Client: The target is the bacterial protein NrdI: MTTLTVEDRATTADPADAGSAEGPVTDASLIYFSSVSDNTHRFVEKLGVRAARMPLLTKEPTLRAAQPYVLVLPTYGGITGQGAVPRQVVKFLNNQQNRSLLRGVIGAGNTNFGETYCLAADIVAAKCNVPVLYRFEVMGTSEDVDRVTRGLEEFWT

The starting minibinder is: QDFDWDRNSYLGMSPEELEELLREAEEAGELEPKYSPEEIRAIAAKRGMPPEIVAAALRFVRAVLSQ

Folding the sequences together gives this model.
């Protein structure tokens, strides 16, 4: 009847801990989507803050937020604005827990879109009733990085 | 209820609206005092948004504009 180690204490608890097929949990206060271009990803990396990237493929389980967060997202759809919100972001925000923890959005855009510049951030902000905090082009400037870093520090105080 | 991406229930606040709120406070000579809790609640009620989110957004934009 000899058992080894600490795991026996843990395994008498909840079998629901075993092998959930749901997506990963994150406690990051910054969550983002970035396409294969990596433009938004490069911006977020420059911030130097802990952040979680949504899965690229929609067939993969989406992230499950565990703490209040700000969302960074690009806009799709070009000049027409059709399908402006990336499908990965739609899937993420269709989860009620993820929606309930959203506190603001930051738009990554391209001014060549004209009137649809950062439209995805506007749509998410309206649907989720949160502010649009900032907008930047492509991978952002160093000034954008400085501003967003300072802004996020103050947002969470 | 299911989230409906095709309808808007409320309009969010934009960076431009947040900047204007801060500018109005500056013109009134209230730059040193932050918005009072009552002022934050009034702004939030007008937008249908939680007061703590409005306060956080104003802090964000203030930090952005302070340089």
């Amino acid at each position: 009847m000899t058992t080894l180690t600490v795991e026996d204490r843990a395994t008498t608890a909840d079998p629901a801990d075993a092998g959930s097929a749901e997506g990963p949990v994150t406690d990051a206060s910054l969550i983002y989507f970035s396409s294969v271009s990596d433009n938004t990803h490069r911006f977020v990396e420059k911030l130097g803050v802990r952040a979680a990237r949504m899965p690229l493929l929609t067939k993969e389980p989406t992230l499950r937020a565990a703490q209040p967060y700000v969302l960074v997202l690009p806009t799709y759809g070009g000049i027409t604005g059709q399908g402006a919100v990336p499908r990965q972001v739609v899937k993420f925000l269709n989860n009620q827990q993820n929606r309930s923890l959203l506190r603001g959005v930051i738009g990554a855009g391209n001014t060549n879109f004209g009137e649809t510049y950062c439209l995805a951030a506007d749509i998410v902000a309206a649907k989720c009733n949160v502010p649009v905090l900032y907008r930047f082009e492509v991978m952002g400037t160093s000034e954008d990085v400085d501003r967003v870093t300072r802004g996020l520090e103050e947002f969470w105080t | 209820q299911d989230f409906d991406w095709d309808r808007n229930s409320y309009l969010g606040m934009s960076p431009e609206e947040l900047e204007e709120l801060l500018r109005e406070a500056e013109e009134a000579g209230e730059l040193e005092p932050k918005y009072s809790p009552e002022e934050i609640r009034a702004i939030a009620a007008k937008r249908g948004m939680p007061p703590e989110i409005v306060a956080a957004a104003l802090r964000f934009v203030r930090a952005v504009l302070s340089q």

Consultant: All structures and binding outcomes here come from computer models, not measurements.

Client: True or false: changing binder alanine 25 to arginine strengthens binding.

Consultant: True, predicted binding improves. Neither residue steadily touches the target from this spot in helix 1, though binder Pro15 gains contact with target Arg135, so the benefit may be indirect. This becomes the working design.

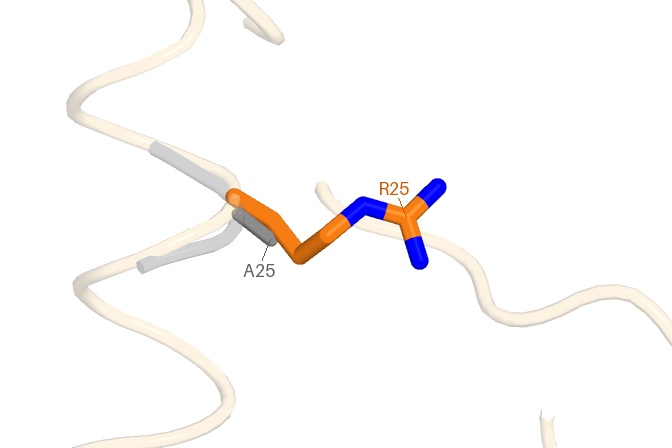
Alanine 25 to arginine, old side chain gray and new orange, with no target residues (otherwise blue) near enough to draw. In every panel, a dashed line is a polar contact in that particular model; only those that persist from model to model count as bonds in the text.

Client: Is phenylalanine 3 to tryptophan harmful or helpful?

Consultant: Neither, the models suggest. Both rings lie against target Arg99 and Lys127, and losing Cys128 seems to matter little. This loop keeps Phe3.

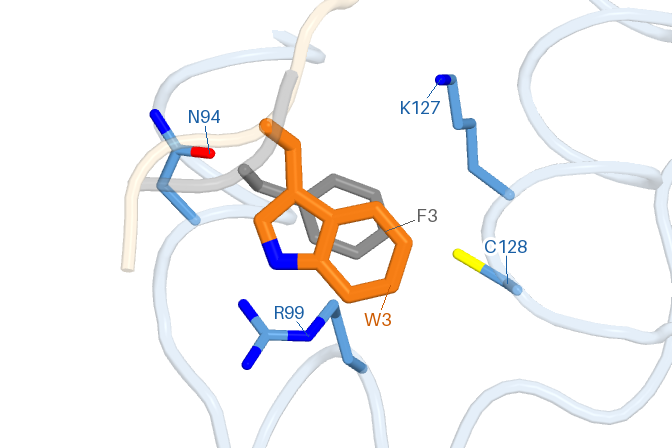
Phenylalanine 3 to tryptophan, with target Asn94, Arg99, Lys127 and Cys128.

Client: Before I order proline 50 to leucine, does it hurt binding?

Consultant: Yes, predicted binding suffers. Pro50 only grazes target Asn129, but with leucine the binder shifts and its Met13 loses target Pro131 and Val132. Proline's rigidity may shape this loop, so it stays.

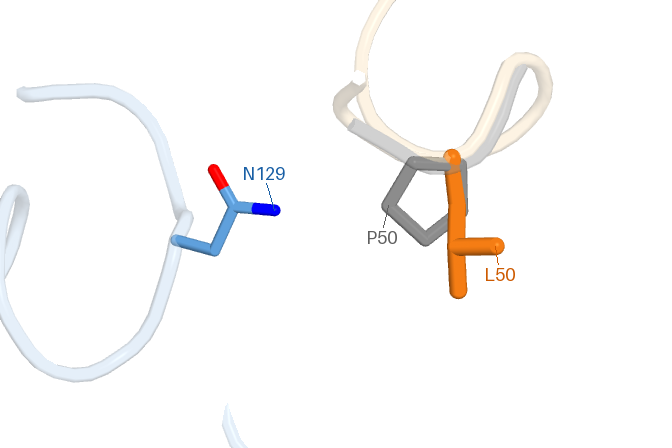
Proline 50 to leucine, with target Asn129.

Client: Could phenylalanine 3 to leucine weaken the interaction?

Consultant: Unlikely; predicted binding stays similar. Leucine keeps target Arg99 and trades Lys127 and Cys128 for a backbone hydrogen bond to Asn94. A ring seems optional, but the working design stands.

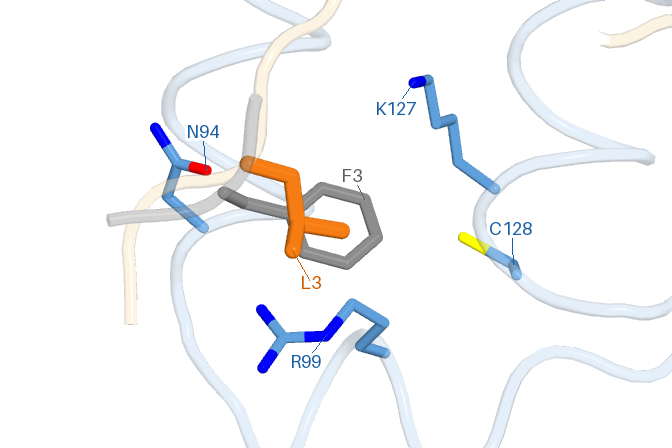
Phenylalanine 3 to leucine, with target Asn94, Arg99, Lys127 and Cys128.

Client: What would you expect from leucine 11 to valine?

Consultant: Expect roughly unchanged binding. This loop leucine merely brushes target Ala126 and valine has no steady contact, so little is lost. Leu11 stays.

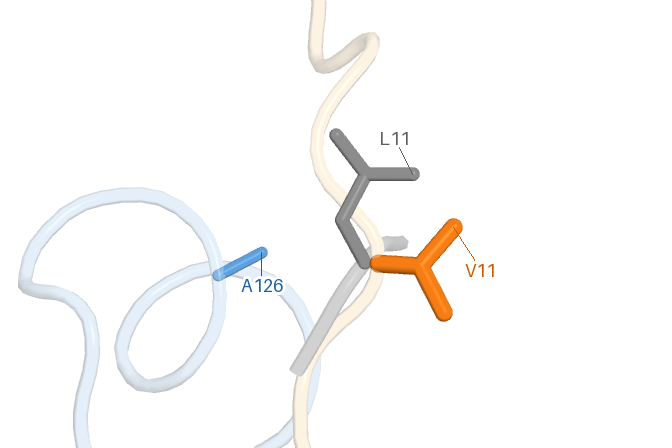
Leucine 11 to valine, with target Ala126.

Client: How would you describe the impact of phenylalanine 60 to arginine?

Consultant: Strongly negative, by prediction, with no reliable binding arrangement. From helix 3, Phe60 fills a hydrophobic pocket formed by target Ile106, Leu133, Tyr134, Val148, Gly151, Leu152 and Phe155. Burying a charge there is probably costly.

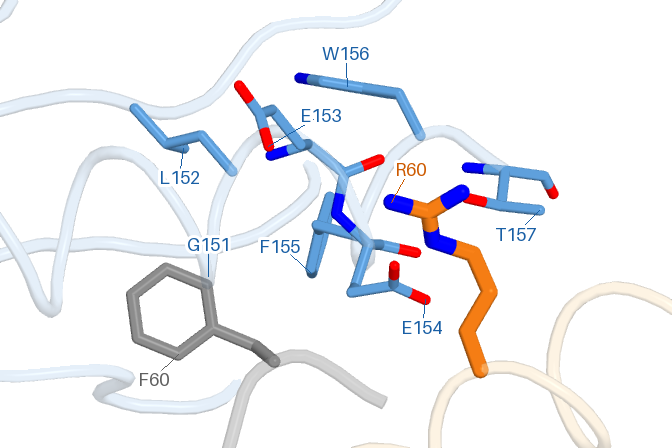
Phenylalanine 60 to arginine, overlaid on the earlier complex near target Gly151, Leu152 and Phe155.

Client: True or false: serine 14 to methionine, glutamate 16 to methionine and valine 64 to asparagine together strengthen binding.

Consultant: False; predicted binding weakens. Met14 gains packing on target Asp122 and Val132, but Met16 loses glutamate's salt bridge to target Arg135. Asn64 gives up target Tyr134 while hydrogen-bonding to Arg147's backbone. Either loss could matter, and the set is dropped.

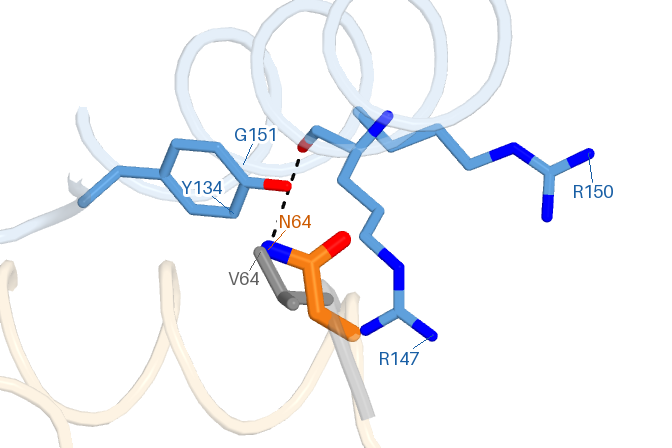
Valine 64 to asparagine, with target Tyr134, Arg147 and Arg150.

Client: Are tryptophan 5 to arginine, arginine 7 to asparagine and alanine 57 to leucine harmful or helpful together?

Consultant: Harmful in the models, and the binder shifts. Trp5 lies against target Val90, Leu93, Val124 and Lys127, whereas arginine finds no steady partner. Asn7 removes a positive charge near target Lys127, and Leu57 retains alanine's contact with target Pro131. Lost tryptophan packing is a plausible cause, though it isn't isolated.

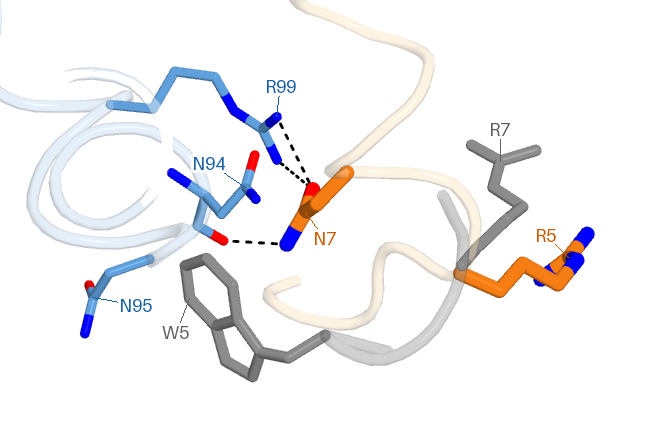
Tryptophan 5 to arginine and arginine 7 to asparagine, overlaid near target Asn94, Asn95 and Arg99.

Client: Before I order serine 14 to histidine, alanine 57 to valine and phenylalanine 60 to tryptophan together, do they hurt?

Consultant: Yes, predicted binding suffers badly, and no dependable complex emerges. Ser14 has only glancing contacts, but Ala57 rests on target Pro131 and Phe60 fills the pocket. Enlarging both may overcrowd that face of helix 3.

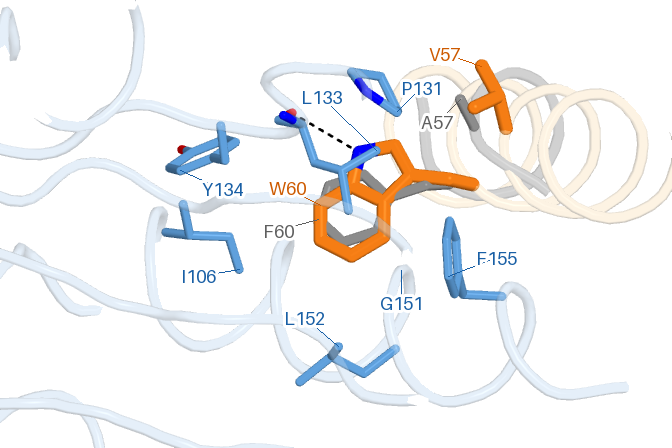
Phenylalanine 60 to tryptophan and alanine 57 to valine, with target Pro131, Leu133 and Phe155.

Client: Could valine 64 to proline weaken the interaction?

Consultant: Yes, a large loss is predicted. Valine's packing on target Tyr134 and Arg147 gives way to a faint touch on Arg150, and the binder shifts. Proline lacks a backbone hydrogen-bond donor and probably distorts helix 3.

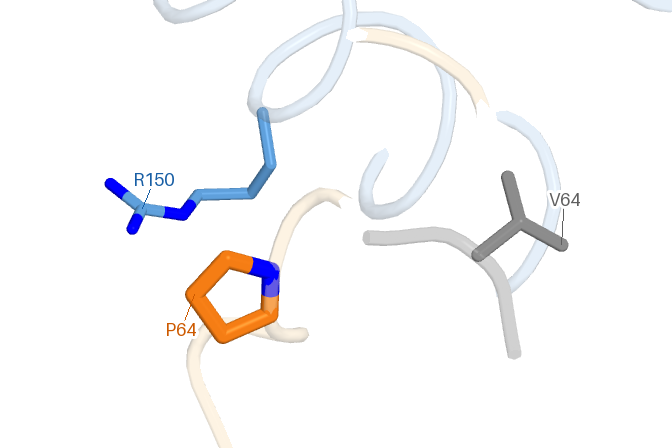
Valine 64 to proline, overlaid near target Arg150.

Client: What would you expect from tyrosine 10 to aspartate, alanine 56 to valine and phenylalanine 60 to isoleucine?

Consultant: Expect much weaker binding, in a different arrangement. Position 10 leaves target Asp122 to hydrogen-bond with the backbone of Gly83, Ala84 and Val85. Val56 keeps target Phe155, but Ile60 reaches only Leu133, Gly151 and Phe155. An underfilled pocket is my suspect, though the swaps can't be separated.

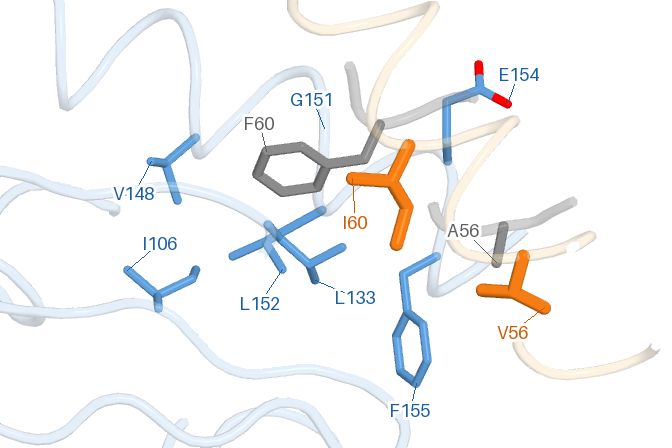
Phenylalanine 60 to isoleucine and alanine 56 to valine, with target Leu133, Gly151 and Phe155.

Client: How would you describe the combined impact of phenylalanine 3 to lysine, phenylalanine 60 to proline and glutamine 67 to methionine?

Consultant: Strongly negative, most likely; the models find no convincing complex. Position 3 tolerates other swaps and Gln67 hardly reaches the target, so I suspect Pro60, which removes the pocket's ring and could disrupt the helix.

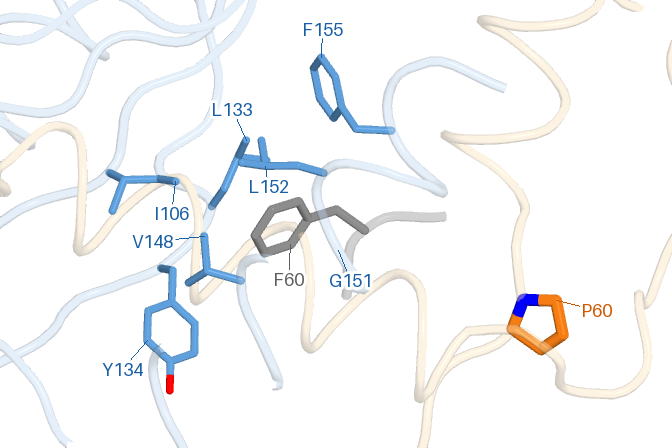
Phenylalanine 60 to proline, overlaid on the earlier complex near target Ile106, Leu133 and Phe155.

Client: True or false: phenylalanine 60 to histidine strengthens binding.

Consultant: False; predicted binding is far weaker, with no trustworthy placement. Histidine is aromatic but smaller and more polar, so a ring alone apparently doesn't satisfy this pocket. Phe60 stays.

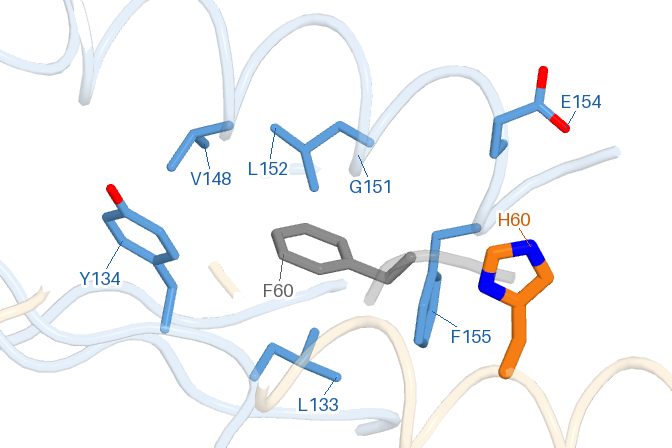
Phenylalanine 60 to histidine, overlaid on the earlier complex near target Leu133, Val148 and Phe155.

Client: Is valine 61 to leucine harmful or helpful?

Consultant: Harmful, by prediction. Both residues just skim target Leu133 from helix 3, so the contacts don't explain it. Val61 stays.

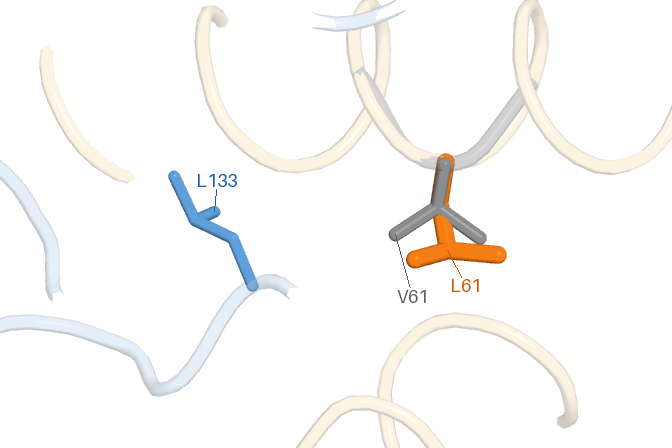
Valine 61 to leucine, with target Leu133.

Client: Before I order tyrosine 10 to arginine, leucine 11 to methionine and methionine 49 to alanine together, do they hurt?

Consultant: Yes, predicted binding drops sharply. Position 10 loses target Asp122, and position 49 loses target Val130 and Pro131. The binder shifts and Met11 reaches target Leu119 and Ile123, apparently too little to repay the lost loop packing.

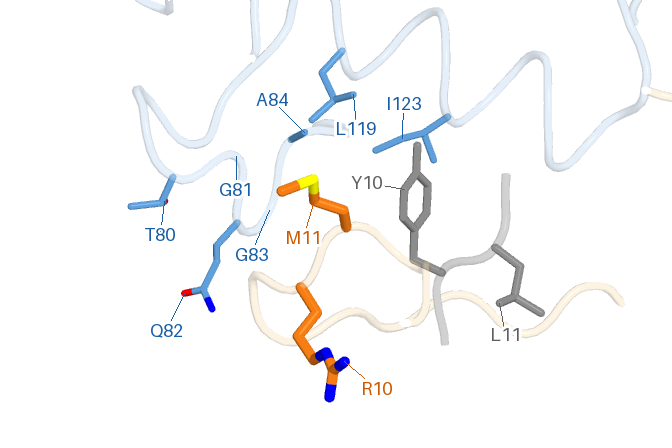
Leucine 11 to methionine and tyrosine 10 to arginine, overlaid near target Gly83, Leu119 and Ile123.

Client: Could alanine 57 to isoleucine weaken the interaction?

Consultant: Yes, severely, in models that cannot settle on a complex. Alanine sits against target Pro131. Leucine keeps that contact in a weaker, shifted design, so bulk may be awkward here, especially when it branches beside the backbone, as in isoleucine and valine.

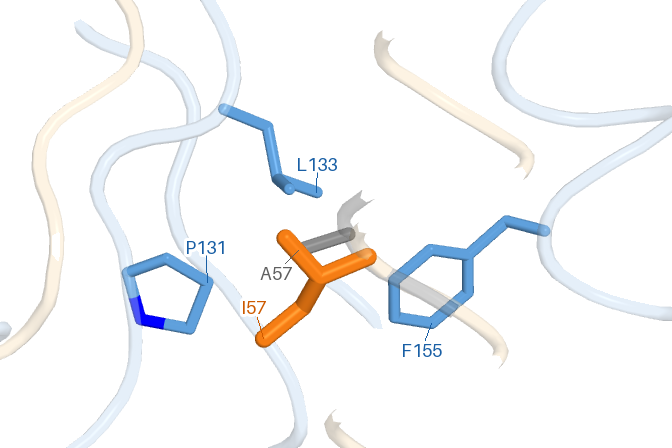
Alanine 57 to isoleucine, with target Pro131, Leu133 and Phe155.

Client: What would you expect from aspartate 6 to glycine, glutamate 30 to tyrosine and lysine 34 to phenylalanine?

Consultant: Expect much stronger binding. None of the old loop residues has a steady target contact. Now Tyr30 lies against target Gly114, Glu115 and Tyr117, Phe34 meets target Tyr134, and Gly6 grazes target Val90 and Asn94.

The binder shifts: its Met13 leaves target Pro131 and Val132 for Lys127, its Leu11 gains target Val85, and its Leu21 gains target Asp122. The rings plausibly broaden the interface, though no swap earns individual credit. All three join Arg25 in the working design.

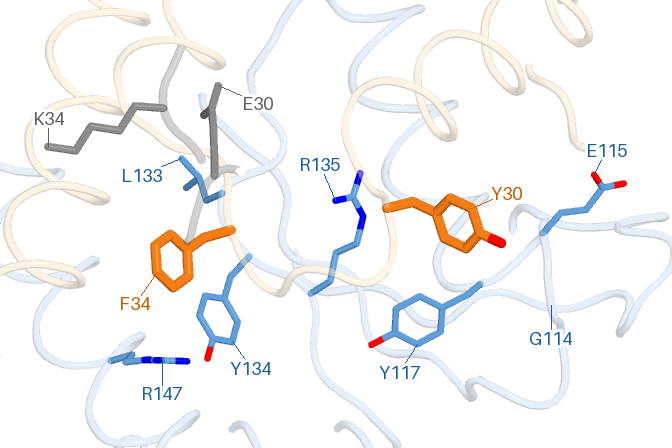
Glutamate 30 to tyrosine and lysine 34 to phenylalanine, overlaid near target Glu115, Tyr117 and Tyr134.

Client: How would you describe the combined impact of tyrosine 35 to leucine, glycine 48 to leucine and alanine 63 to glutamine?

Consultant: Negligible, by prediction. Leu35 loses tyrosine's hydrogen bond to target Arg135, and Leu48 loses a light touch on target Asn129. Gln63 adds target Gly151 to its packing on Arg150 and Glu154, but loses a backbone hydrogen bond. Gains and losses may cancel, and none is kept.

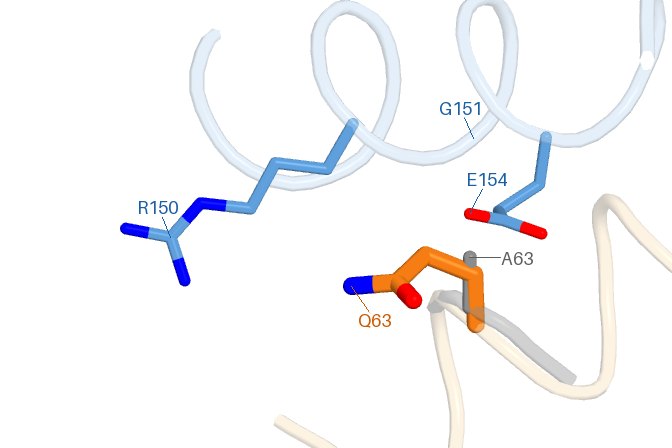
Alanine 63 to glutamine, with target Arg150, Gly151 and Glu154.

Client: True or false: phenylalanine 3 to tyrosine strengthens binding.

Consultant: False; predicted binding is essentially unchanged. Position 3 loses target Arg99 while binder Tyr10 picks it up, perhaps compensating. Phe3 stays.

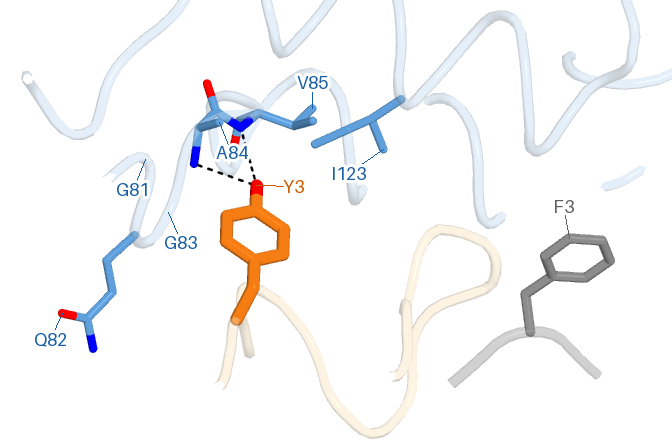
Phenylalanine 3 to tyrosine, overlaid near target Gly83, Val85 and Ile123.

Client: Which design comes out best?

Consultant: The one carrying Gly6, Arg25, Tyr30 and Phe34, predicted to bind far better than the start: QDFDWGRNSYLGMSPEELEELLREREEAGYLEPFYSPEEIRAIAAKRGMPPEIVAAALRFVRAVLSQ

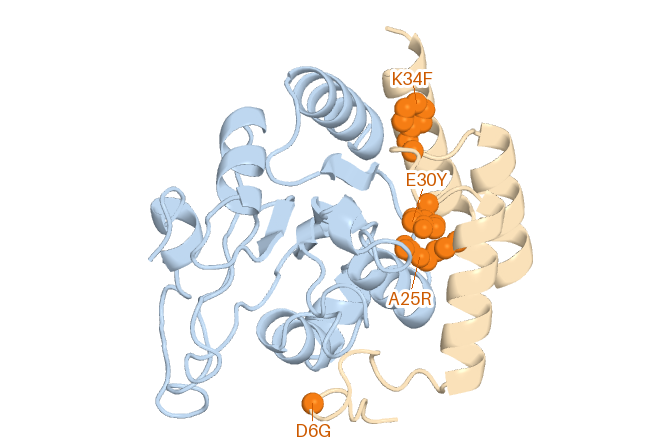
The final complex, target pale blue and binder pale orange, with changed side chains as orange spheres.

Client: What does this target want from a binder?

Consultant: The predictions favor phenylalanine at binder position 60, in the pocket around target Leu133, Val148 and Phe155. Around it they favor an intact helix 3, small Ala57 against target Pro131, valine at 61 and 64, and Pro50 in the preceding loop. Hydrophobic Trp5 and Met49 look worth keeping, although they change only in combinations.

They also favor the set of Gly6, Tyr30 and Phe34, whose rings reach target Tyr117 and Tyr134. In that arrangement, binder Leu11 nestles against target Val85, Val90 and Ile123, and binder Arg25 forms a salt bridge with target Asp122. Position 3 is permissive.

They disfavor charged or polar residues at 60, bulky branching at 57, and proline within helix 3.